Editing a minibinder against a sigma factor from Ellagibacter

Our target is a sigma-70 family RNA polymerase sigma factor from Ellagibacter.

Here is its sequence: MTYAATAYGSTVFRFAFTLLRSFHHAEDVYQETFLALHSSQQIFESDEHLRAWLLKVAGNRCRTIYREKQRHREDLIDPADFASIPITDGKTPGSEAPNVGGVWDIVDTLNNDQREAIYLFYVEGYSTEEIAKIVGVSNATIRTRLHRARAKIKQHLK

And here is the starting design, a 66-residue minibinder: MTEREKAFLKSELKRALKALENNIIKAGALLMPHAYAIENYEDEFDEETKELVRQVREALEKYAEQ

Folding the sequences together gives this model.
Amino acid sequence: MTYAATAYGSTVFRFAFTLLRSFHHAEDVYQETFLALHSSQQIFESDEHLRAWLLKVAGNRCRTIYREKQRHREDLIDPADFASIPITDGKTPGSEAPNVGGVWDIVDTLNNDQREAIYLFYVEGYSTEEIAKIVGVSNATIRTRLHRARAKIKQHLK
Amino acid sequence: MTEREKAFLKSELKRALKALENNIIKAGALLMPHAYAIENYEDEFDEETKELVRQVREALEKYAEQ
Repeated sequence: MTYAATAYGSTVFRFAFTLLRSFHHAEDVYQETFLALHSSQQIFESDEHLRAWLLKVAGNRCRTIYREKQRHREDLIDPADFASIPITDGKTPGSEAPNVGGVWDIVDTLNNDQREAIYLFYVEGYSTEEIAKIVGVSNATIRTRLHRARAKIKQHLK
Repeated sequence: MTEREKAFLKSELKRALKALENNIIKAGALLMPHAYAIENYEDEFDEETKELVRQVREALEKYAEQ
């Protein structure tokens, strides 16, 4: 437990924060992930097996939290997009939508599945096959998510 | 922002600034979850963090000009 949290705690937290964009929820996912590790008593074949398992557990919990947040929206796009779009109708006091302009508009253009894929590939360095196993989708789906995310990031950084 | 949130953001700015040297996509991935905090809470950052934000903005502008 102590070794795993020291070695991978920031990785788990950063991943959860990327998907949920909430420090509080990312802390909850962090705590739940390492409690699950302690409870599993699983034997891991390698540090990489442990790291991937932690990200899989964290990712599953993040998807559950994200879907719970989206329960009252009709969204014809991937449910992971919800966190990037403010839930406001405008001029309601105390519900002002966050608006990030300038170089940071990239947040508004990527859905959560694209954020997840780009993070795991570029920040954590996983292959598309490894990402597919962690996320629970096909390799082809991951390649498509990466292709679209790369194009959007380059366009907005230009 | 809490002190813990600010410490996390500072660490991520350092990683993003290093990534801007040779992997603009990685830099974007590291920065994208923090855009709101940077644009709305910069007045709460210590001087080191403000300087990191300034350096990141300059590096992104330089990239965009090419």

Every structure and outcome I describe is a computed prediction that no measurement has verified.

We begin with D43E, in the binder's second helix, where the aspartate makes no consistent contact with the target. I'd call D43E neutral for predicted binding. The glutamate finds no steady partner either, and elsewhere the binder's A64 loses touch with the target's K158. Keeping the charge and adding one carbon outside the interface presumably changes little. The starting design remains the running best.

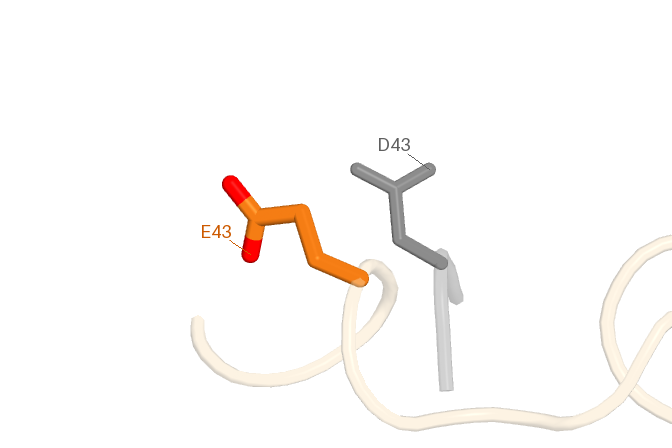
D43E, with no target residue near enough to draw; close-ups show the old side chain in gray, the new one in orange and target residues in blue. Dashes in these pictures mark polar contacts in a single prediction; the text counts only contacts that most of the models share.

Next come R57K and Y63F together, in the third helix. The binder's R57 rests against the target's W104, and its Y63 against the target's L157. Per the model, binding moves downward relative to the running best, so neither edit stays. The variant cannot be placed reliably on the target. Both edits look conservative, but one removes a flat guanidinium group and the other a hydroxyl, and either loss could matter.

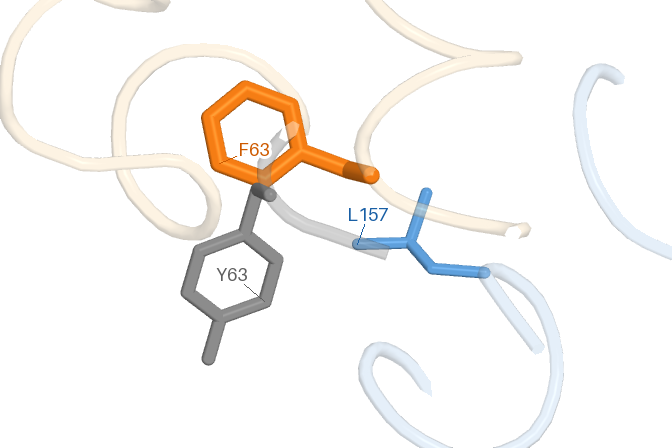
Y63F beside the target's L157.

Now take L31A, in the second helix, where the leucine lies against the target's W104. Predicted binding under L31A is severely impaired, and the leucine stays. There is no trustworthy bound structure to inspect, but alanine removes most of a hydrophobic side chain. I would infer a gap beside the tryptophan, or looser packing within the binder itself.

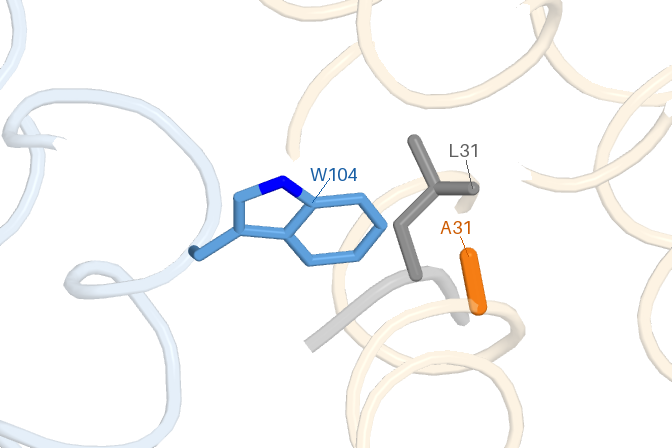
L31A beside the target's W104.

In the same helix, K26R replaces a lysine that touches the target's Y122 and V123. With K26R in place, the binder is expected to bind the target worse, so we keep the lysine. The model leaves the arginine's contacts unresolved. Since the positive charge is unchanged, shape is the likelier issue: a slim lysine may lie along these side chains more easily than arginine with its broad tip.

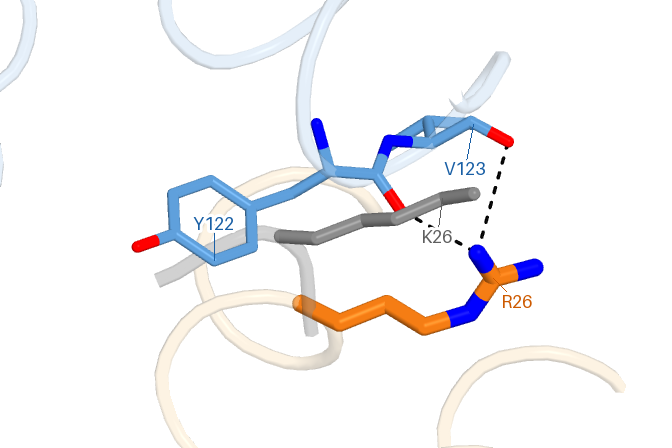
K26R with the target's Y122 and V123.

Further along, P33A replaces a proline that sits against the target's F17 and T18. I'd call P33A a heavy loser for predicted binding, and it is dropped. No dependable arrangement of the complex emerges. Alanine usually suits a helix better than proline does, so perhaps this proline supplies a useful bend, or its ring fits the target in a way a methyl group cannot.

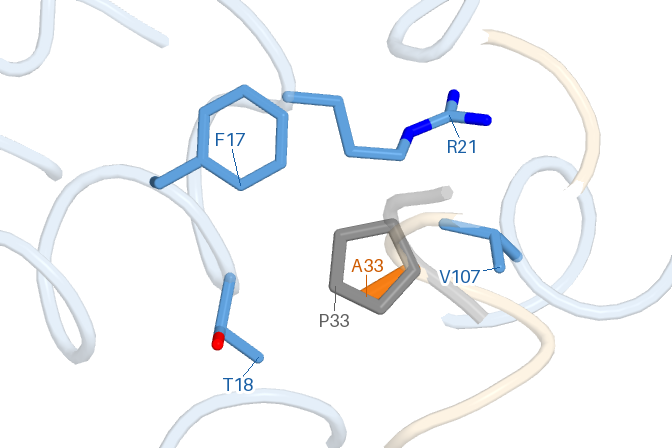
P33A among the target's F17, T18, R21 and V107.

The next variant combines L30F and H34F. The binder's L30 contacts the target's V123, and its H34 contacts the target's F17. Per the model, binding moves sharply downward, and the running best stands. I have no reliable new contacts to offer. The phenyl rings may crowd a closely fitted surface, or the histidine's polar character may be missed, but this variant cannot separate the two edits.

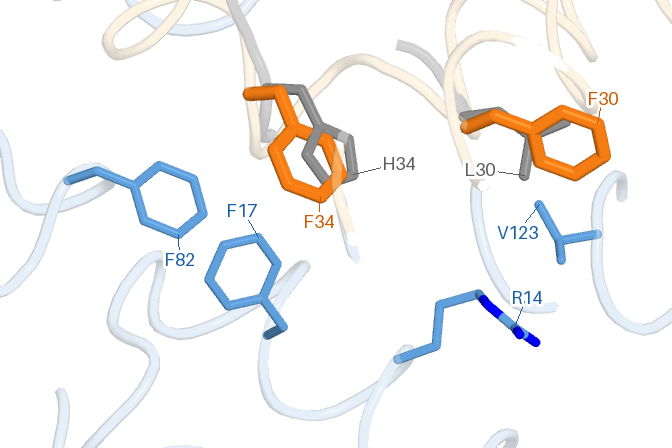
L30F and H34F with the target's R14, F17, F82 and V123.

Now we pair F8V with H34N. The binder's F8, in the first helix, nestles among the target's F13, F17 and F23, while its H34 meets that same F17. Predicted binding under this pair is impaired, so both edits are set aside. Where the variant would sit is uncertain. Each edit takes a ring away from an aromatic patch, which plausibly leaves it less well covered, though I can't apportion the loss.

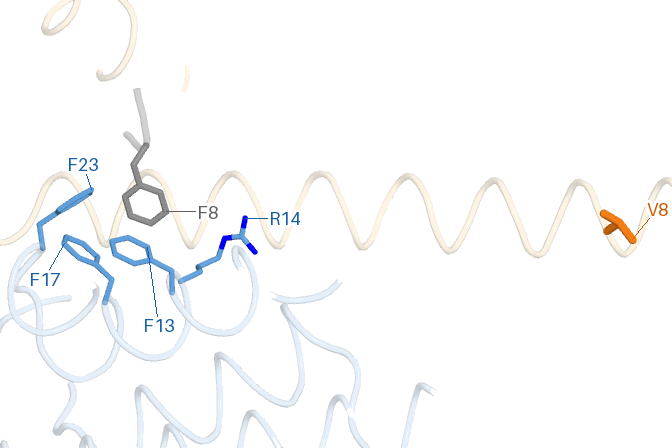
F8V, with the variant laid onto the earlier design's pose, near the target's F13, R14, F17 and F23.

I38V shortens a second-helix isoleucine that leans on the target's W104. With I38V in place, the binder is expected to bind far worse, and we keep the isoleucine. The model finds no convincing placement for this variant. Only one carbon has gone, which suggests that packing around the tryptophan depends on the isoleucine's full reach.

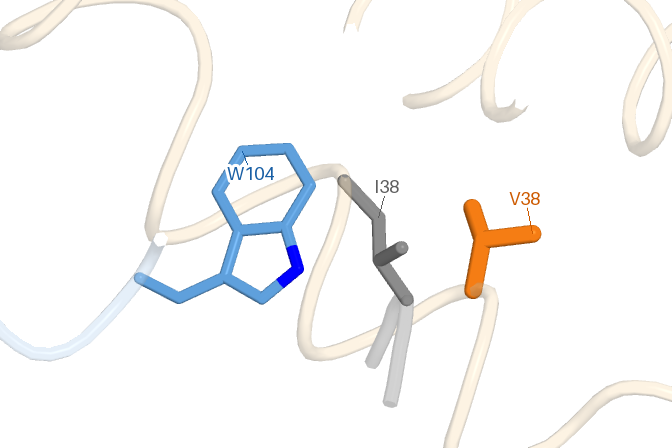
I38V, with the variant laid onto the earlier design's pose, beside the target's W104.

Near the start of that helix is I25M. The isoleucine touches the target's I118, Y122, R150, I153 and K154. I'd call I25M neutral for predicted binding, and the running best is unchanged. Methionine keeps the target's Y122, I153 and K154 while letting go of I118 and R150. A flexible hydrophobic side chain apparently does much the same job here as a branched one.

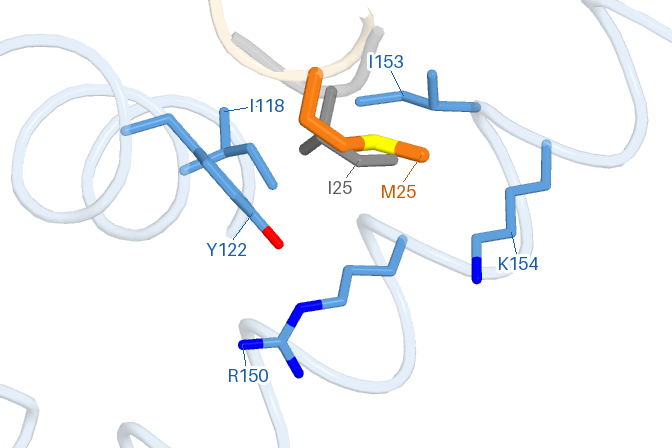
I25M among the target's I118, Y122, R150, I153 and K154.

One turn along, A29I replaces an alanine that only grazes the target's I118 and V123. Per the model, binding moves upward relative to the running best. The isoleucine settles against the target's I118, Y119, Y122 and V123, although the binder's I25 gives up the target's R150 and K154. The likely reason is that a larger nonpolar side chain fills hydrophobic space that alanine leaves open. We carry A29I forward.

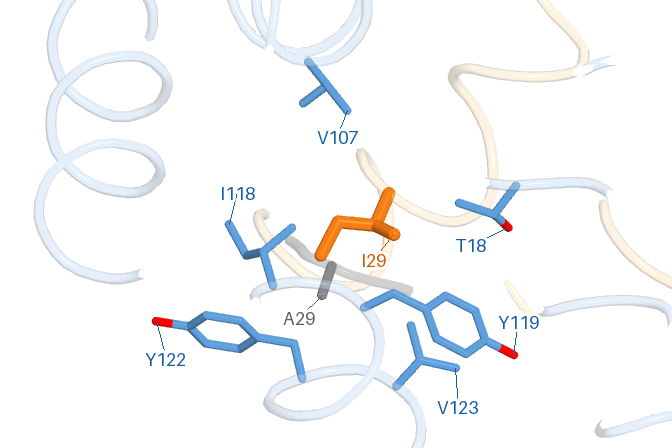
A29I with target residues including I118, Y119, Y122 and V123.

On that background we try M32R. In the running best, this second-helix methionine lies against the target's R21, V107, D108 and R115. Predicted binding under M32R is impaired, so methionine stays. The arginine touches the target's W104, V107 and D108, forming a salt bridge with D108 and a hydrogen bond to the W104 backbone, but it also comes close to the target's positively charged R21. Elsewhere, the binder's F8 and L30 pick up the target's R14, while its I29 loses the target's Y122 and its I38 loses the target's W104. My reading is that repulsion and disturbed hydrophobic packing outweigh the new polar bonds.

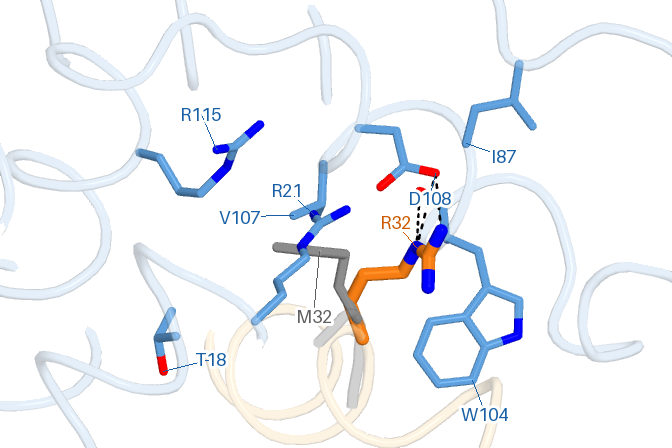
M32R with target residues including R21, W104, V107, D108 and R115.

Next is Y36K, also in the second helix. In the running best, the tyrosine just brushes the target's A83 and S84. With Y36K in place, the binder is expected to bind the target better. The lysine lies against the target's I87, perhaps because a flexible chain fits here more easily than a rigid ring, though that contact is a thin explanation. Y36K joins A29I in the running best.

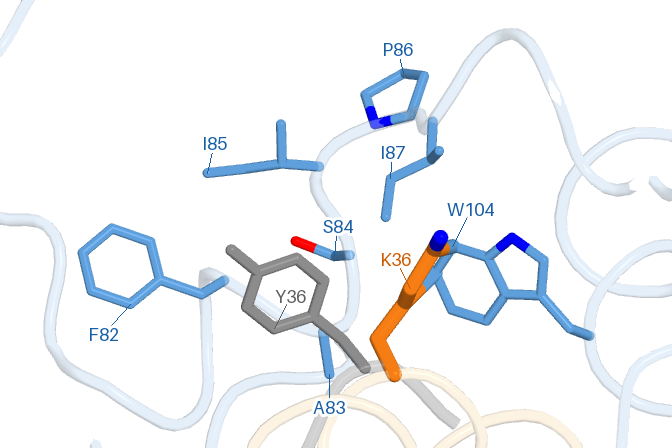
Y36K with target residues including A83, S84, I87 and W104.

The following variant combines K36Y with Y41G. The binder's K36 touches the target's I87, while its Y41, in the same helix, has no lasting target contact. I'd call this pair a heavy loser for predicted binding, and neither edit is kept. The bound arrangement is too uncertain to read. Restoring the tyrosine undoes the gain we just saw, and glycine may add to the cost by destabilizing the helix, though it is not tested alone.

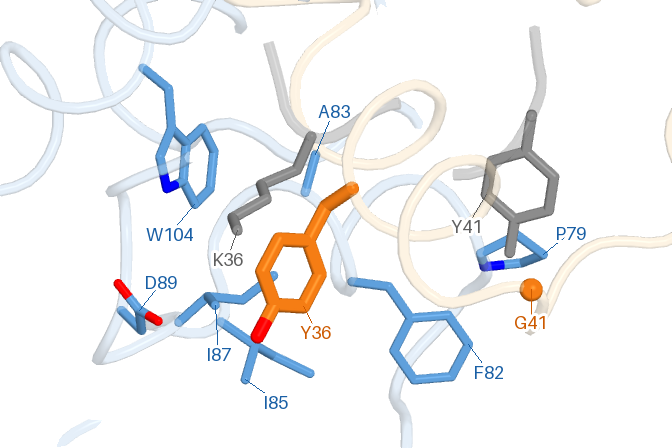
K36Y and Y41G, with the variant laid onto the earlier design's pose, near target residues including F82, I87 and W104.

Now consider F8Y with G28I. The binder's F8 sits among the target's F13, F17 and F23, and its G28, in the second helix, scarcely reaches the target's V103 and I106. Per the model, binding moves sharply upward. The tyrosine keeps the same aromatic partners, the isoleucine meets the target's I106, I153 and L157, and the binder's M32 gains the target's L110. It is tempting to credit the isoleucine, which could both fill a hydrophobic hollow and steady the helix, but no variant isolates it. Both edits go into the running best.

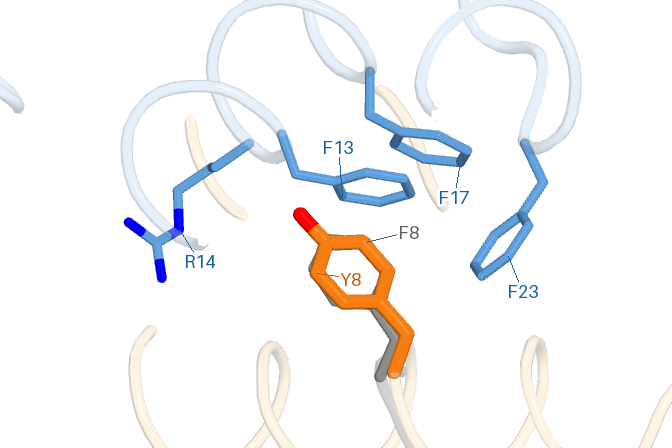
F8Y with the target's F13, R14, F17 and F23.

In the third helix we try R57V with A64K. By now the binder's R57 makes only glancing contact with the target's W104, as its A64 does with the target's L157. Predicted binding under this pair is preserved, and the running best stays as it is. The binder shifts, with the valine on the target's V100 and the lysine on its L157. The binder's I38, E42 and V53 gain the target's P98, while its V56 loses the target's W104. This looks like an exchange of contacts of similar worth.

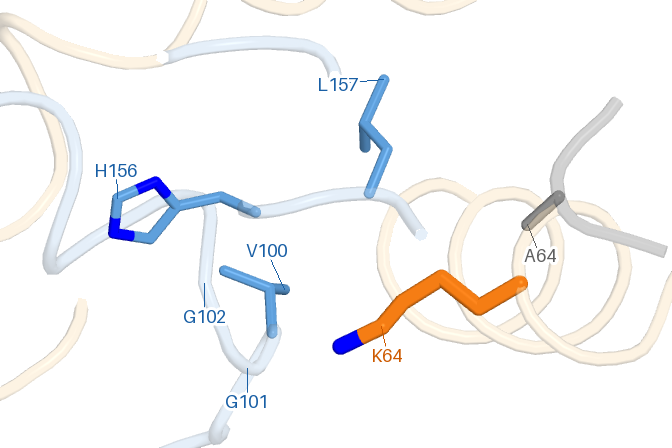
A64K with target residues including V100, H156 and L157.

H34R changes the second-helix histidine that rests on the target's F17. With H34R in place, the binder is expected to bind far worse, so histidine stays. The model offers no secure view of the complex. Arginine is long and positively charged, and it may fit poorly against the phenyl ring or be repelled by the target's nearby R14. A need for a compact, polar ring would also fit the earlier phenylalanine and asparagine variants, although each of those carries a second edit.

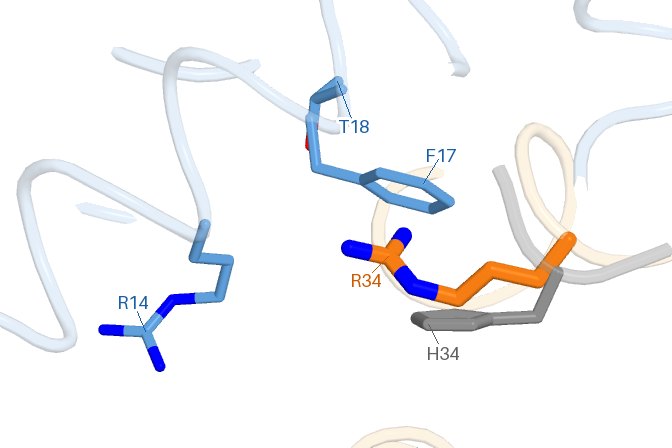
H34R with the target's R14, F17 and T18.

In the first helix we pair R4V with Y8S. The binder's R4 touches the target's F23 and forms a salt bridge with the target's E27, while the binder's Y8 sits among the target's F13, F17 and F23. I'd call this pair a heavy loser for predicted binding, and it is not kept. Neither new side chain holds a steady contact, and the binder shifts. Its E5 loses the target's F23, and its E12 and R15 lose the target's R14. Its N23, L30 and M32 gain the target's Y122, R14 and T18, respectively, apparently without making up the difference. Together, the edits seem to release the first helix from the target.

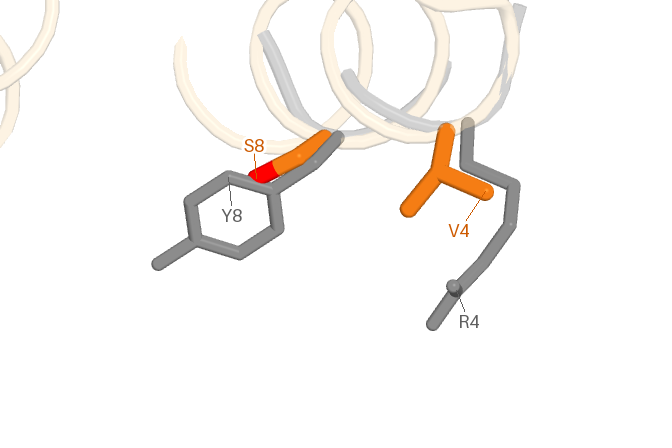
R4V and Y8S, with the old binder laid onto the new pose and no target residue near enough to draw.

The best design overall therefore carries F8Y, G28I, A29I and Y36K. It is predicted to bind far better than the starting design, and its interface is modelled with confidence.

Here is its sequence: MTEREKAYLKSELKRALKALENNIIKAIILLMPHAKAIENYEDEFDEETKELVRQVREALEKYAEQ

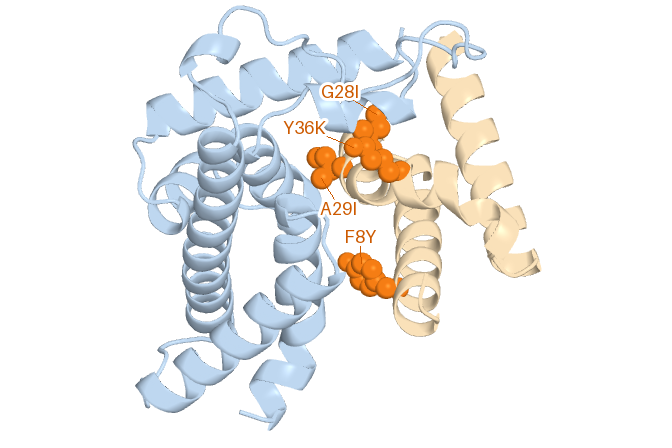
The whole final complex, with the target in pale blue, the binder in pale orange and the side chains that differ from the start as orange spheres.

So what does this target want from a binder? The predictions favor a well-filled hydrophobic face on the second helix. Isoleucine at binder position 29 covers the target's I118, Y119, Y122 and V123. Isoleucine at 28, introduced together with tyrosine at 8, reaches the target's I106, I153 and L157. Binder position 25 accepts isoleucine or methionine, and position 32 does better with methionine than arginine. Lysine is preferred to arginine at 26 and to tyrosine at 36, although the binder's K36 has no steady contact in the final complex.

At the target's aromatic patch of F13, F17 and F23, the predictions favor an aromatic ring at binder position 8, proline at 33 and histidine at 34, with the binder's R4 bridging to the target's E27. Around the target's W104, they favor keeping the binder's I38, and also its L31, whose direct contact appears in the starting complex but not the final one.

What they discourage is trimming these packing residues, putting arginine at binder positions 32 or 34 near the target's own arginines, and, more tentatively, introducing glycine into the second helix. The predicted gains come in variants that change a residue making only slight contact while keeping the established packing largely intact.